The target is [ribosomal protein bS18]-alanine N-acetyltransferase from Psychrosphaera, or possibly one domain of it: MKTKLEELNHSHISELAAIEVSAHVTPWTEKIIRQSFGPRSHNVGLFEVDRGQYRLIGYYFSDHIAGEVSLENICISEAYQGRGLSKLLMANLIEHSKQIGATEIWLEVRSSNTPAIALYEAYGFSQEGVRSKYYTIPDSSLKEDALMMKLAL

The starting binder is a 71-residue minibinder: MEFSESEMSFGRNYLAKAAKEFLFEHGDVTEDDIKQIVADYVRENYGGEVSDEQKKQLDEVVEDLKEAVGL

This is the structural model for those sequences.
């Protein structure tokens, strides 16, 4: 399988929305996706290249402010999960963050998402704090905490 | 007495997300909204009392948040 990383733009919004619905517990809406393209954003798509055709199969959204990067969203399309492809996205994010002189990367993750937390810790992220009742629990009026994690660069 | 670099980094990240969410929920955000978000954070985490140096640091955070939401 051939892959390529390219910066996202507004032409990708329909594909992004489709992957969000299939891959995330609480998908970003098209409105949120559109509003996530700003002057300090760095948004990267992972594309499968097959016979000259490009198919979006994963992505991340990030912001940069005051020497700090925030990973706002990272996703691999459901059909492509379990192949280690998120490593390509994470490596790109870390490399880009260093190139722009950022000192750290922040992210939030559901406190119940033990596999993701373990993965981020393997990259060197440390647990720094909690946003209480941040994430909606599907089919419920209840919310769960977000764990705030940081990678020092 | 100043906030540490760790406190500033954590607070900026926490508050930037809160400000963006306010904008997404309400469709708009003003500088006064940003100041209220910061004031609520300070009250909840530090009891509301801050030194003159800390106030200057929070003013810088307000400006960072304004940039984050396009003000």
């Amino acid at each position: 399988m051939k892959t390529k990383l390219e910066e996202l733009n507004h032409s990708h919004i329909s594909e992004l929305a489709a992957i969000e619905v299939s891959a995330h517990v609480t998908p970003w809406t098209e409105k949120i996706i559109r509003q996530s393209f700003g002057p300090r954003s760095h948004n990267v798509g992972l594309f499968e290249v097959d016979r000259g055709q490009y198919r979006l199969i994963g992505y991340y959204f990030s912001d940069h402010i005051a020497g700090e990067v925030s990973l706002e969203n990272i996703c691999i399309s459901e059909a492509y999960q379990g192949r280690g492809l998120s490593k390509l996205l994470m490596a790109n994010l870390i490399e880009h963050s260093k190139q722009i002189g950022a000192t750290e990367i922040w992210l939030e993750v559901r406190s119940s998402n033990t596999p993701a937390i373990a993965l981020y810790e393997a990259y060197g992220f440390s647990q720094e704090g909690v946003r209480s009742k941040y994430y909606t629990i599907p089919d419920s009026s209840l919310k769960e905490d977000a764990l705030m994690m940081k990678l020092a660069l | 007495m100043e906030f540490s670099e760790s406190e500033m980094s954590f607070g900026r990240n926490y508050l930037a997300k809160a400000a963006k969410e306010f904008l997404f929920e309400h469709g708009d955000v003003t500088e006064d909204d940003i100041k209220q978000i910061v004031a609520d954070y300070v009250r909840e985490n530090y009891g509301g009392e801050v030194s003159d140096e800390q106030k200057k640091q929070l003013d810088e955070v307000v400006e960072d948040l304004k940039e984050a939401v396009g003000l």

The site lies mostly on the target's strands, where acidic Asp63, Glu68, Glu72, Glu104 and Glu108 accompany hydrophobic Ile65, Trp106 and Met148. The binder lays helix 1 across this surface, also reaching target Arg131 and Tyr134, while helix 3 meets target Ile65. Every structure and binding effect described here is computed, not measured. Below, residues belong to the binder unless marked as the target's.

The first mutant combines Arg12Gly and Leu65Phe. Arg12, in helix 1, rests against target Ala66 and forms a salt bridge with target Glu68; Leu65, in helix 3, grazes target Ile65. Predicted affinity is sharply down from the start, which remains the running best. No reliable pose emerges, but glycine removes a charge and may loosen the helix.

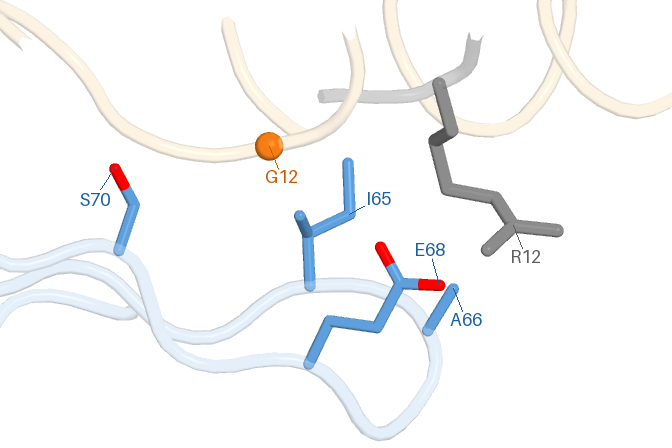
Arg12Gly laid onto the earlier pose, with the old side chain gray, the new residue orange, and target Ile65, Ala66, Glu68 and Ser70 blue. Each close-up shows one of several predicted models, with close polar atoms joined by dashes; some don't hold up in repeat predictions, and the text doesn't count them.

Lys17Leu and Lys20Asn replace two helix 1 lysines. Lys17 pairs with target Glu72 and Glu108, and Lys20 with target Asp63 and Glu72. This mutant is predicted to associate far less readily than the running best. Its placement is uncertain, plausibly because the acidic patch loses both positive partners.

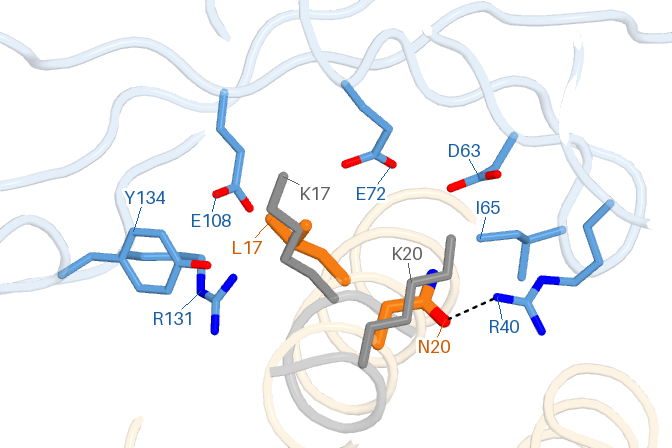
Lys17Leu and Lys20Asn near target Asp63, Glu72 and Glu108.

Tyr14Phe removes the hydroxyl from a helix 1 residue that lies against target Arg131 and Met148, with a backbone hydrogen bond to that arginine. The replacement has essentially no effect on predicted binding and is not kept. Phenylalanine makes the same contacts, suggesting that the hydroxyl adds little.

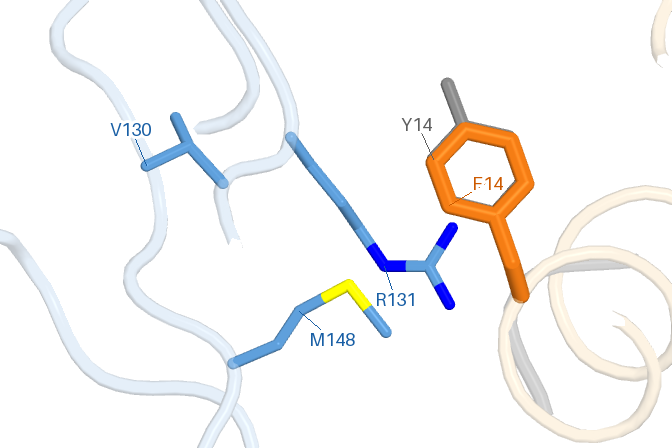
Tyr14Phe beside target Val130, Arg131 and Met148.

Phe10Val comes with Lys20Leu. Phe10, in helix 1, nestles among target Trp106, Glu128, Gly129 and Met148, while Lys20 bridges target Asp63 and Glu72. The mutant is modelled as binding much more loosely, with no dependable pose. Valine probably covers less surface than the ring, and leucine cannot form salt bridges.

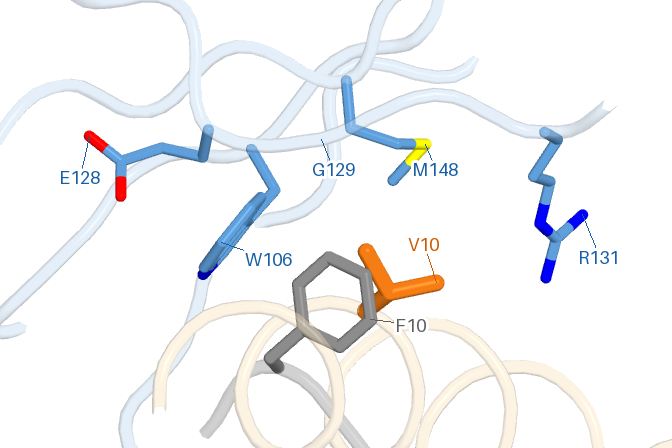
Phe10Val with target Trp106, Glu128, Gly129 and Met148.

Ser9Gln and Phe24His alter opposite ends of helix 1's contact face. Ser9 hydrogen-bonds to target Glu68, Glu104 and Trp106, and Phe24 leans on target Ile32 and Gln35. The variant is expected to lose much of its affinity. Its contacts are unresolved; glutamine may crowd the serine's space, or histidine may be too polar for target Ile32.

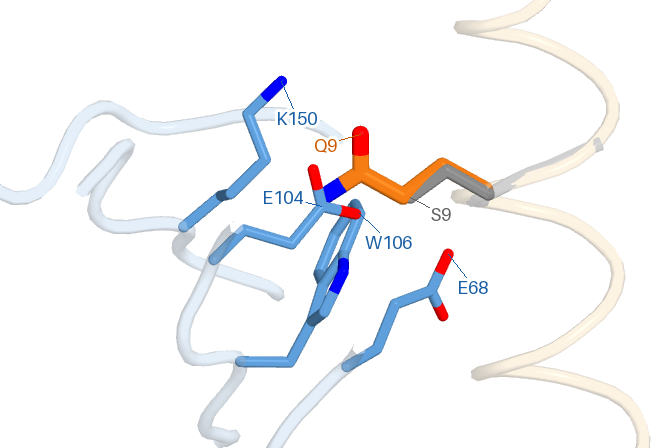
Ser9Gln overlaid on the earlier pose, near target Glu68, Glu104 and Trp106.

Asn13Leu is paired with Lys17Met. Asn13 touches target Trp106 and has a backbone hydrogen bond to target Arg131. Lys17, besides its salt bridges, lies along target Arg131 and Tyr134. The predicted outcome is a large loss of affinity, without a trustworthy pose. Both replacements roughly preserve size, so lost polarity is a likely cause.

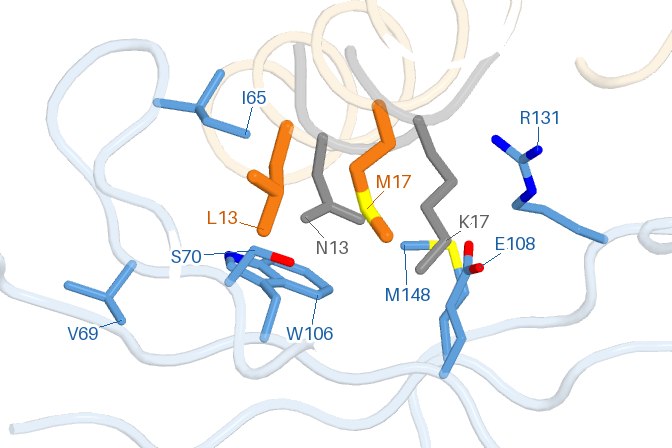
Asn13Leu and Lys17Met among target Ser70, Trp106, Glu108 and Arg131.

Arg12Ala and Lys20Gly change the partner of target Glu68 and the partner of target Asp63 and Glu72. Computed affinity falls steeply. The binder cannot be placed with confidence, perhaps because these small residues leave the acids unpaired.

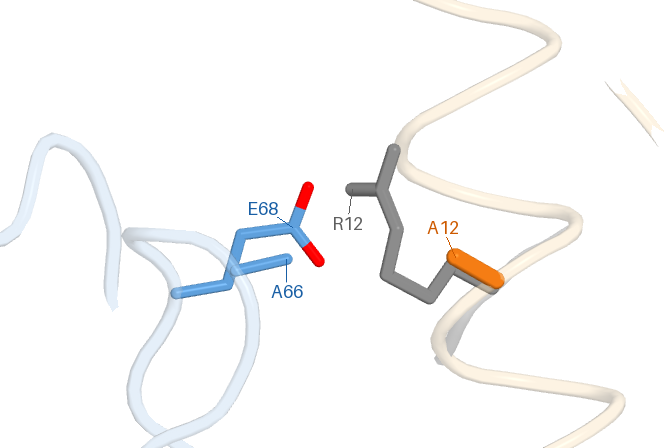
Arg12Ala on the earlier pose, beside target Ala66 and Glu68.

Tyr14Ser and Lys17Glu replace the ring against target Arg131 and Met148 and the lysine between target Glu72 and Glu108. The mutant is expected to associate much less readily than the running best. No clear arrangement results; glutamate would probably repel those acids, and serine offers little packing.

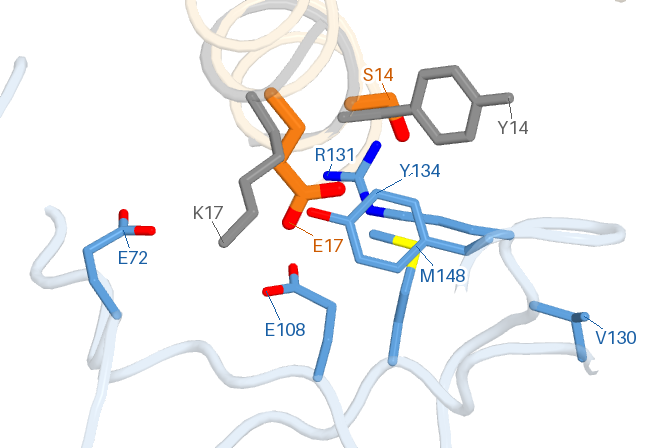
Tyr14Ser and Lys17Glu on the earlier pose, with target Glu72, Glu108, Arg131 and Met148.

Arg12His and Lys20Tyr put rings at the positions that pair with target Glu68, Asp63 and Glu72. Together they severely impair predicted binding and leave the pose undetermined. Largely neutral rings seem poor substitutes for flexible, positive side chains here.

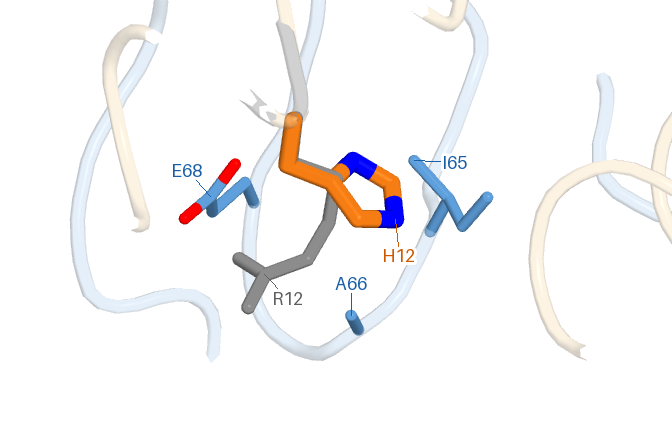
Arg12His superimposed on the earlier pose, near target Ile65, Ala66 and Glu68.

Phe10Leu and Lys17Thr alter the ring on target Trp106 and Met148 and the lysine reaching target Glu72 and Glu108. This mutant is predicted to bind more loosely, a plain drop though a less severe one. Its pose is also uncertain. Leucine may preserve some hydrophobic contact, while threonine is short and uncharged.

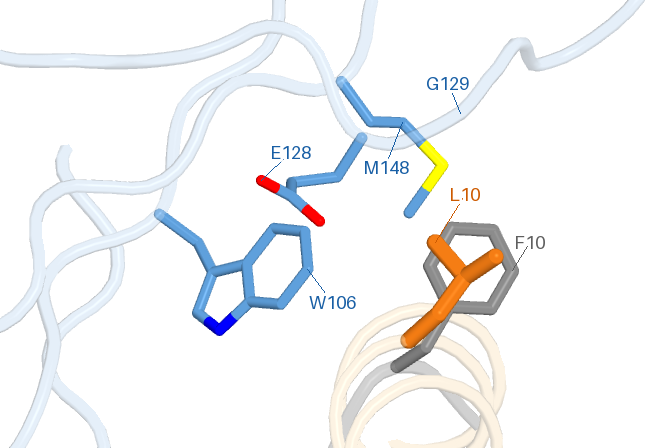
Phe10Leu with target Trp106, Glu128, Gly129 and Met148.

Asn13Asp and Leu65Glu introduce acids where the binder touches target Trp106 and Arg131 and skims target Ile65. The variant is expected to lose a great deal of affinity. No firm contacts can be assigned, but extra negative charge probably suits this acidic site poorly.

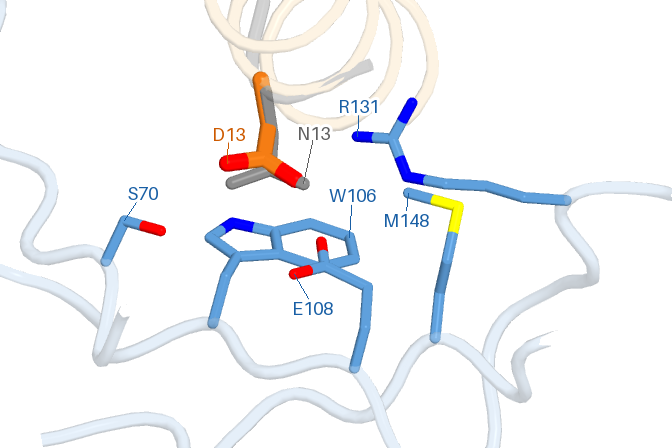
Asn13Asp on the earlier pose, among target Ser70, Trp106, Glu108 and Arg131.

Tyr14Phe returns alongside Glu21Asp. Tyr14 lies against target Arg131 and Met148, while Glu21, further along helix 1, touches and hydrogen-bonds to target Tyr134. The predicted outcome is a gain of affinity, and both replacements enter the running best. The new residues keep the same partners, so their contacts do not explain the gain. Since Tyr14Phe alone is neutral, Glu21Asp is the likely contributor, perhaps because a shorter side chain gives up less freedom on binding.

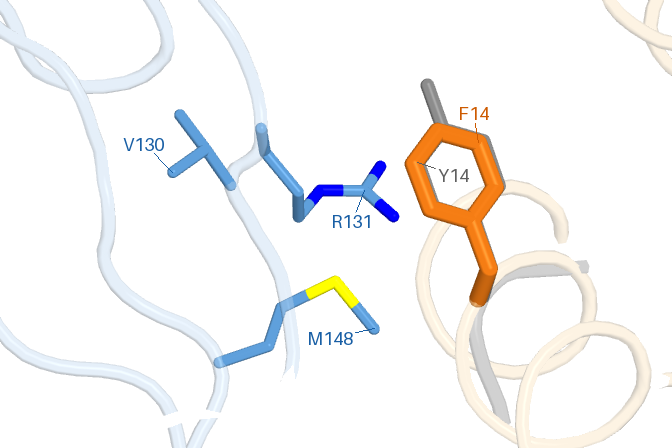
Tyr14Phe in the double mutant, beside target Val130, Arg131 and Met148.

Asp64Tyr changes a helix 3 residue that now only brushes target Ile65 and Ala66. Predicted affinity is up, and this mutant becomes the running best. Tyr64 settles against target Ile65 and hydrogen-bonds to target Glu68, so a ring with a polar tip appears to suit this mixed surface better than an acid does.

Contacts shift elsewhere too. Asn13 trades a hydrogen bond with target Ser70 for one with target Glu68, and Glu67 gains a backbone hydrogen bond to target Arg40. Ser9 loses its bond to target Glu68, and Arg12 its packing against target Ala66.

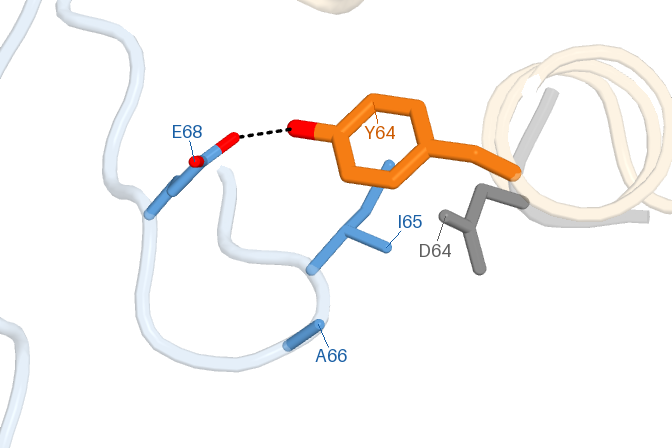
Asp64Tyr beside target Ile65, Ala66 and Glu68.

Phe10His and Asp21Val replace the ring on target Trp106 and Met148 and the hydrogen-bond partner of target Tyr134. The mutant is predicted to associate far less readily than the running best, and has no settled pose. Histidine may be too polar for its surroundings, and valine's side chain cannot hydrogen-bond.

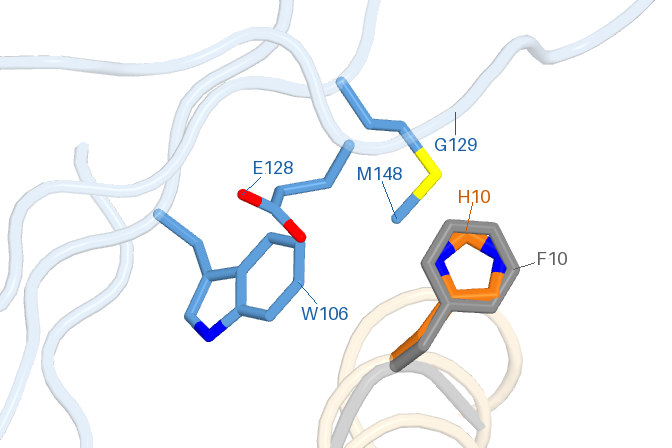
Phe10His laid onto the earlier pose, with target Trp106, Glu128, Gly129 and Met148.

Phe10Ala, on its own, changes the residue seated among target Trp106, Glu128, Gly129 and Met148. It greatly impairs predicted binding, and no convincing complex emerges. This isolates position 10: a methyl group apparently cannot replace the ring's broad hydrophobic contact, which fits the losses in the valine, leucine and histidine double mutants.

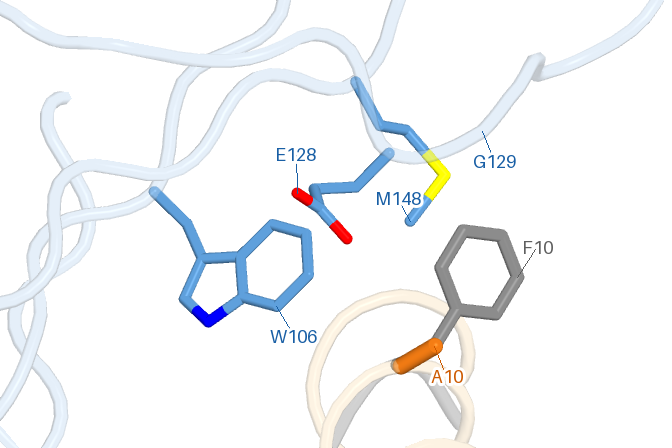
Phe10Ala with target Trp106, Glu128, Gly129 and Met148.

Arg12Asn accompanies Lys17Gln. In the running best, Arg12 pairs with target Glu68, while Lys17 pairs with target Glu72 and lies along target Arg131 and Tyr134. Modelled binding is much looser, with the geometry left in doubt. Neutral amides seem unable to stand in for at least one of these long, positive side chains.

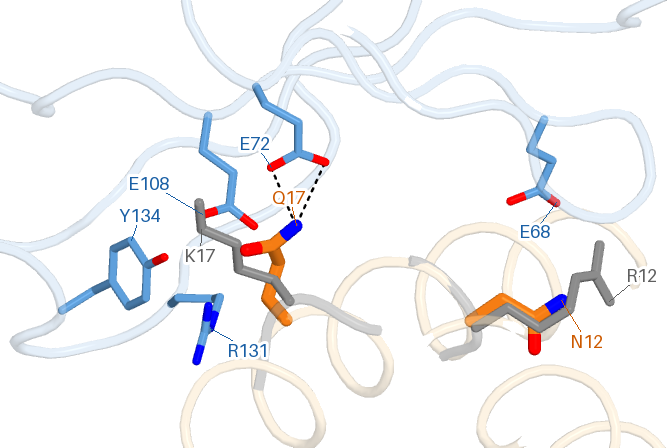
Arg12Asn and Lys17Gln near target Glu68, Glu72, Arg131 and Tyr134.

Ala18Glu and Ala68Tyr enlarge two small residues. Ala18, in helix 1, just reaches target Arg131; Ala68, in helix 3, has a backbone hydrogen bond to target Arg40. The variant is expected to lose affinity and is not kept. Glu18 forms a salt bridge with target Arg131, and Tyr68 touches target Asp63 and Ile65 while hydrogen-bonding to target Asp63 and Glu72. However, Lys20 loses its bridge to target Glu72 and Asn13 its bond to target Glu68, so the new contacts may displace more useful ones.

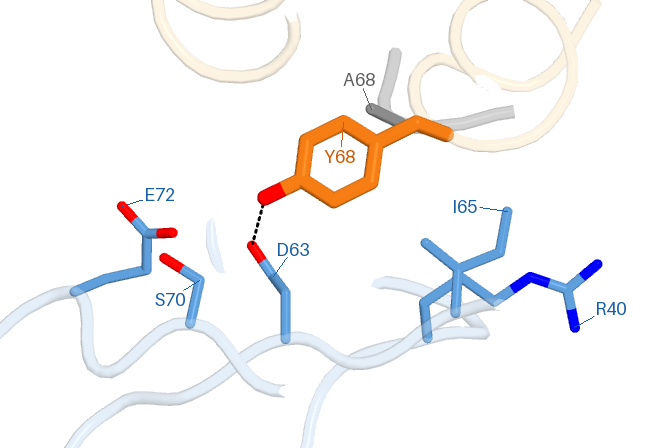
Ala68Tyr among target Arg40, Asp63, Ile65 and Glu72.

Asn13Gln comes with Phe14Tyr, which restores the starting tyrosine. Asn13 touches target Trp106, hydrogen-bonds to target Glu68 and has a backbone bond to target Arg131; Phe14 rests on target Arg131 and Met148. The predicted outcome is a gain of affinity, and both replacements are kept. Gln13 gives up the backbone bond but retains its other partners and adds a hydrogen bond to target Ser70. Contacts at position 14 are unchanged, so glutamine's longer reach is the likelier explanation, although it is not tested alone.

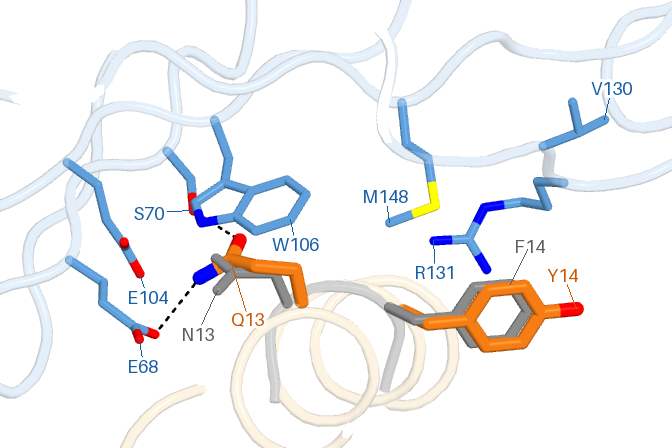
Asn13Gln and Phe14Tyr with target Glu68, Ser70, Trp106, Arg131 and Met148.

The best design overall carries Asn13Gln, Glu21Asp and Asp64Tyr. It has a confidently modelled interface and is predicted to bind far better than the start: MEFSESEMSFGRQYLAKAAKDFLFEHGDVTEDDIKQIVADYVRENYGGEVSDEQKKQLDEVVEYLKEAVGL

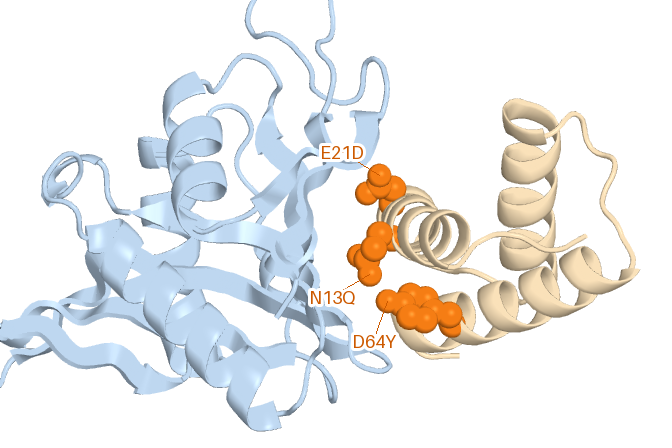
The final complex, with the target pale blue, the binder pale orange, and the Asn13Gln, Glu21Asp and Asp64Tyr side chains as orange spheres.

Against this target, the predictions favor a helix with hydrophobic rings and well-placed polar groups. Phe10, on target Trp106 and Met148, is the clearest requirement, while position 14 accepts tyrosine or phenylalanine. Glutamine at 13 reaches both target Glu68 and Ser70, and aspartate at 21 appears to suit target Tyr134. On helix 3, Tyr64 adds packing against target Ile65 and Ala66 and a hydrogen bond to target Glu68, while Glu67 pairs with target Arg40.

The predictions also favor keeping small, polar Ser9, aromatic Phe24, and long, positive side chains at 12, 17 and 20, though all of that evidence comes from double mutants. In the final model Arg12 and Lys20 retain their salt bridges, whereas Lys17 only lies against target Arg131 and Tyr134, so its length may matter as well as its charge. The changes to avoid are shrinking Phe10, removing those positive side chains, placing acids at 13 or 17, and adding new contacts at the expense of existing ones.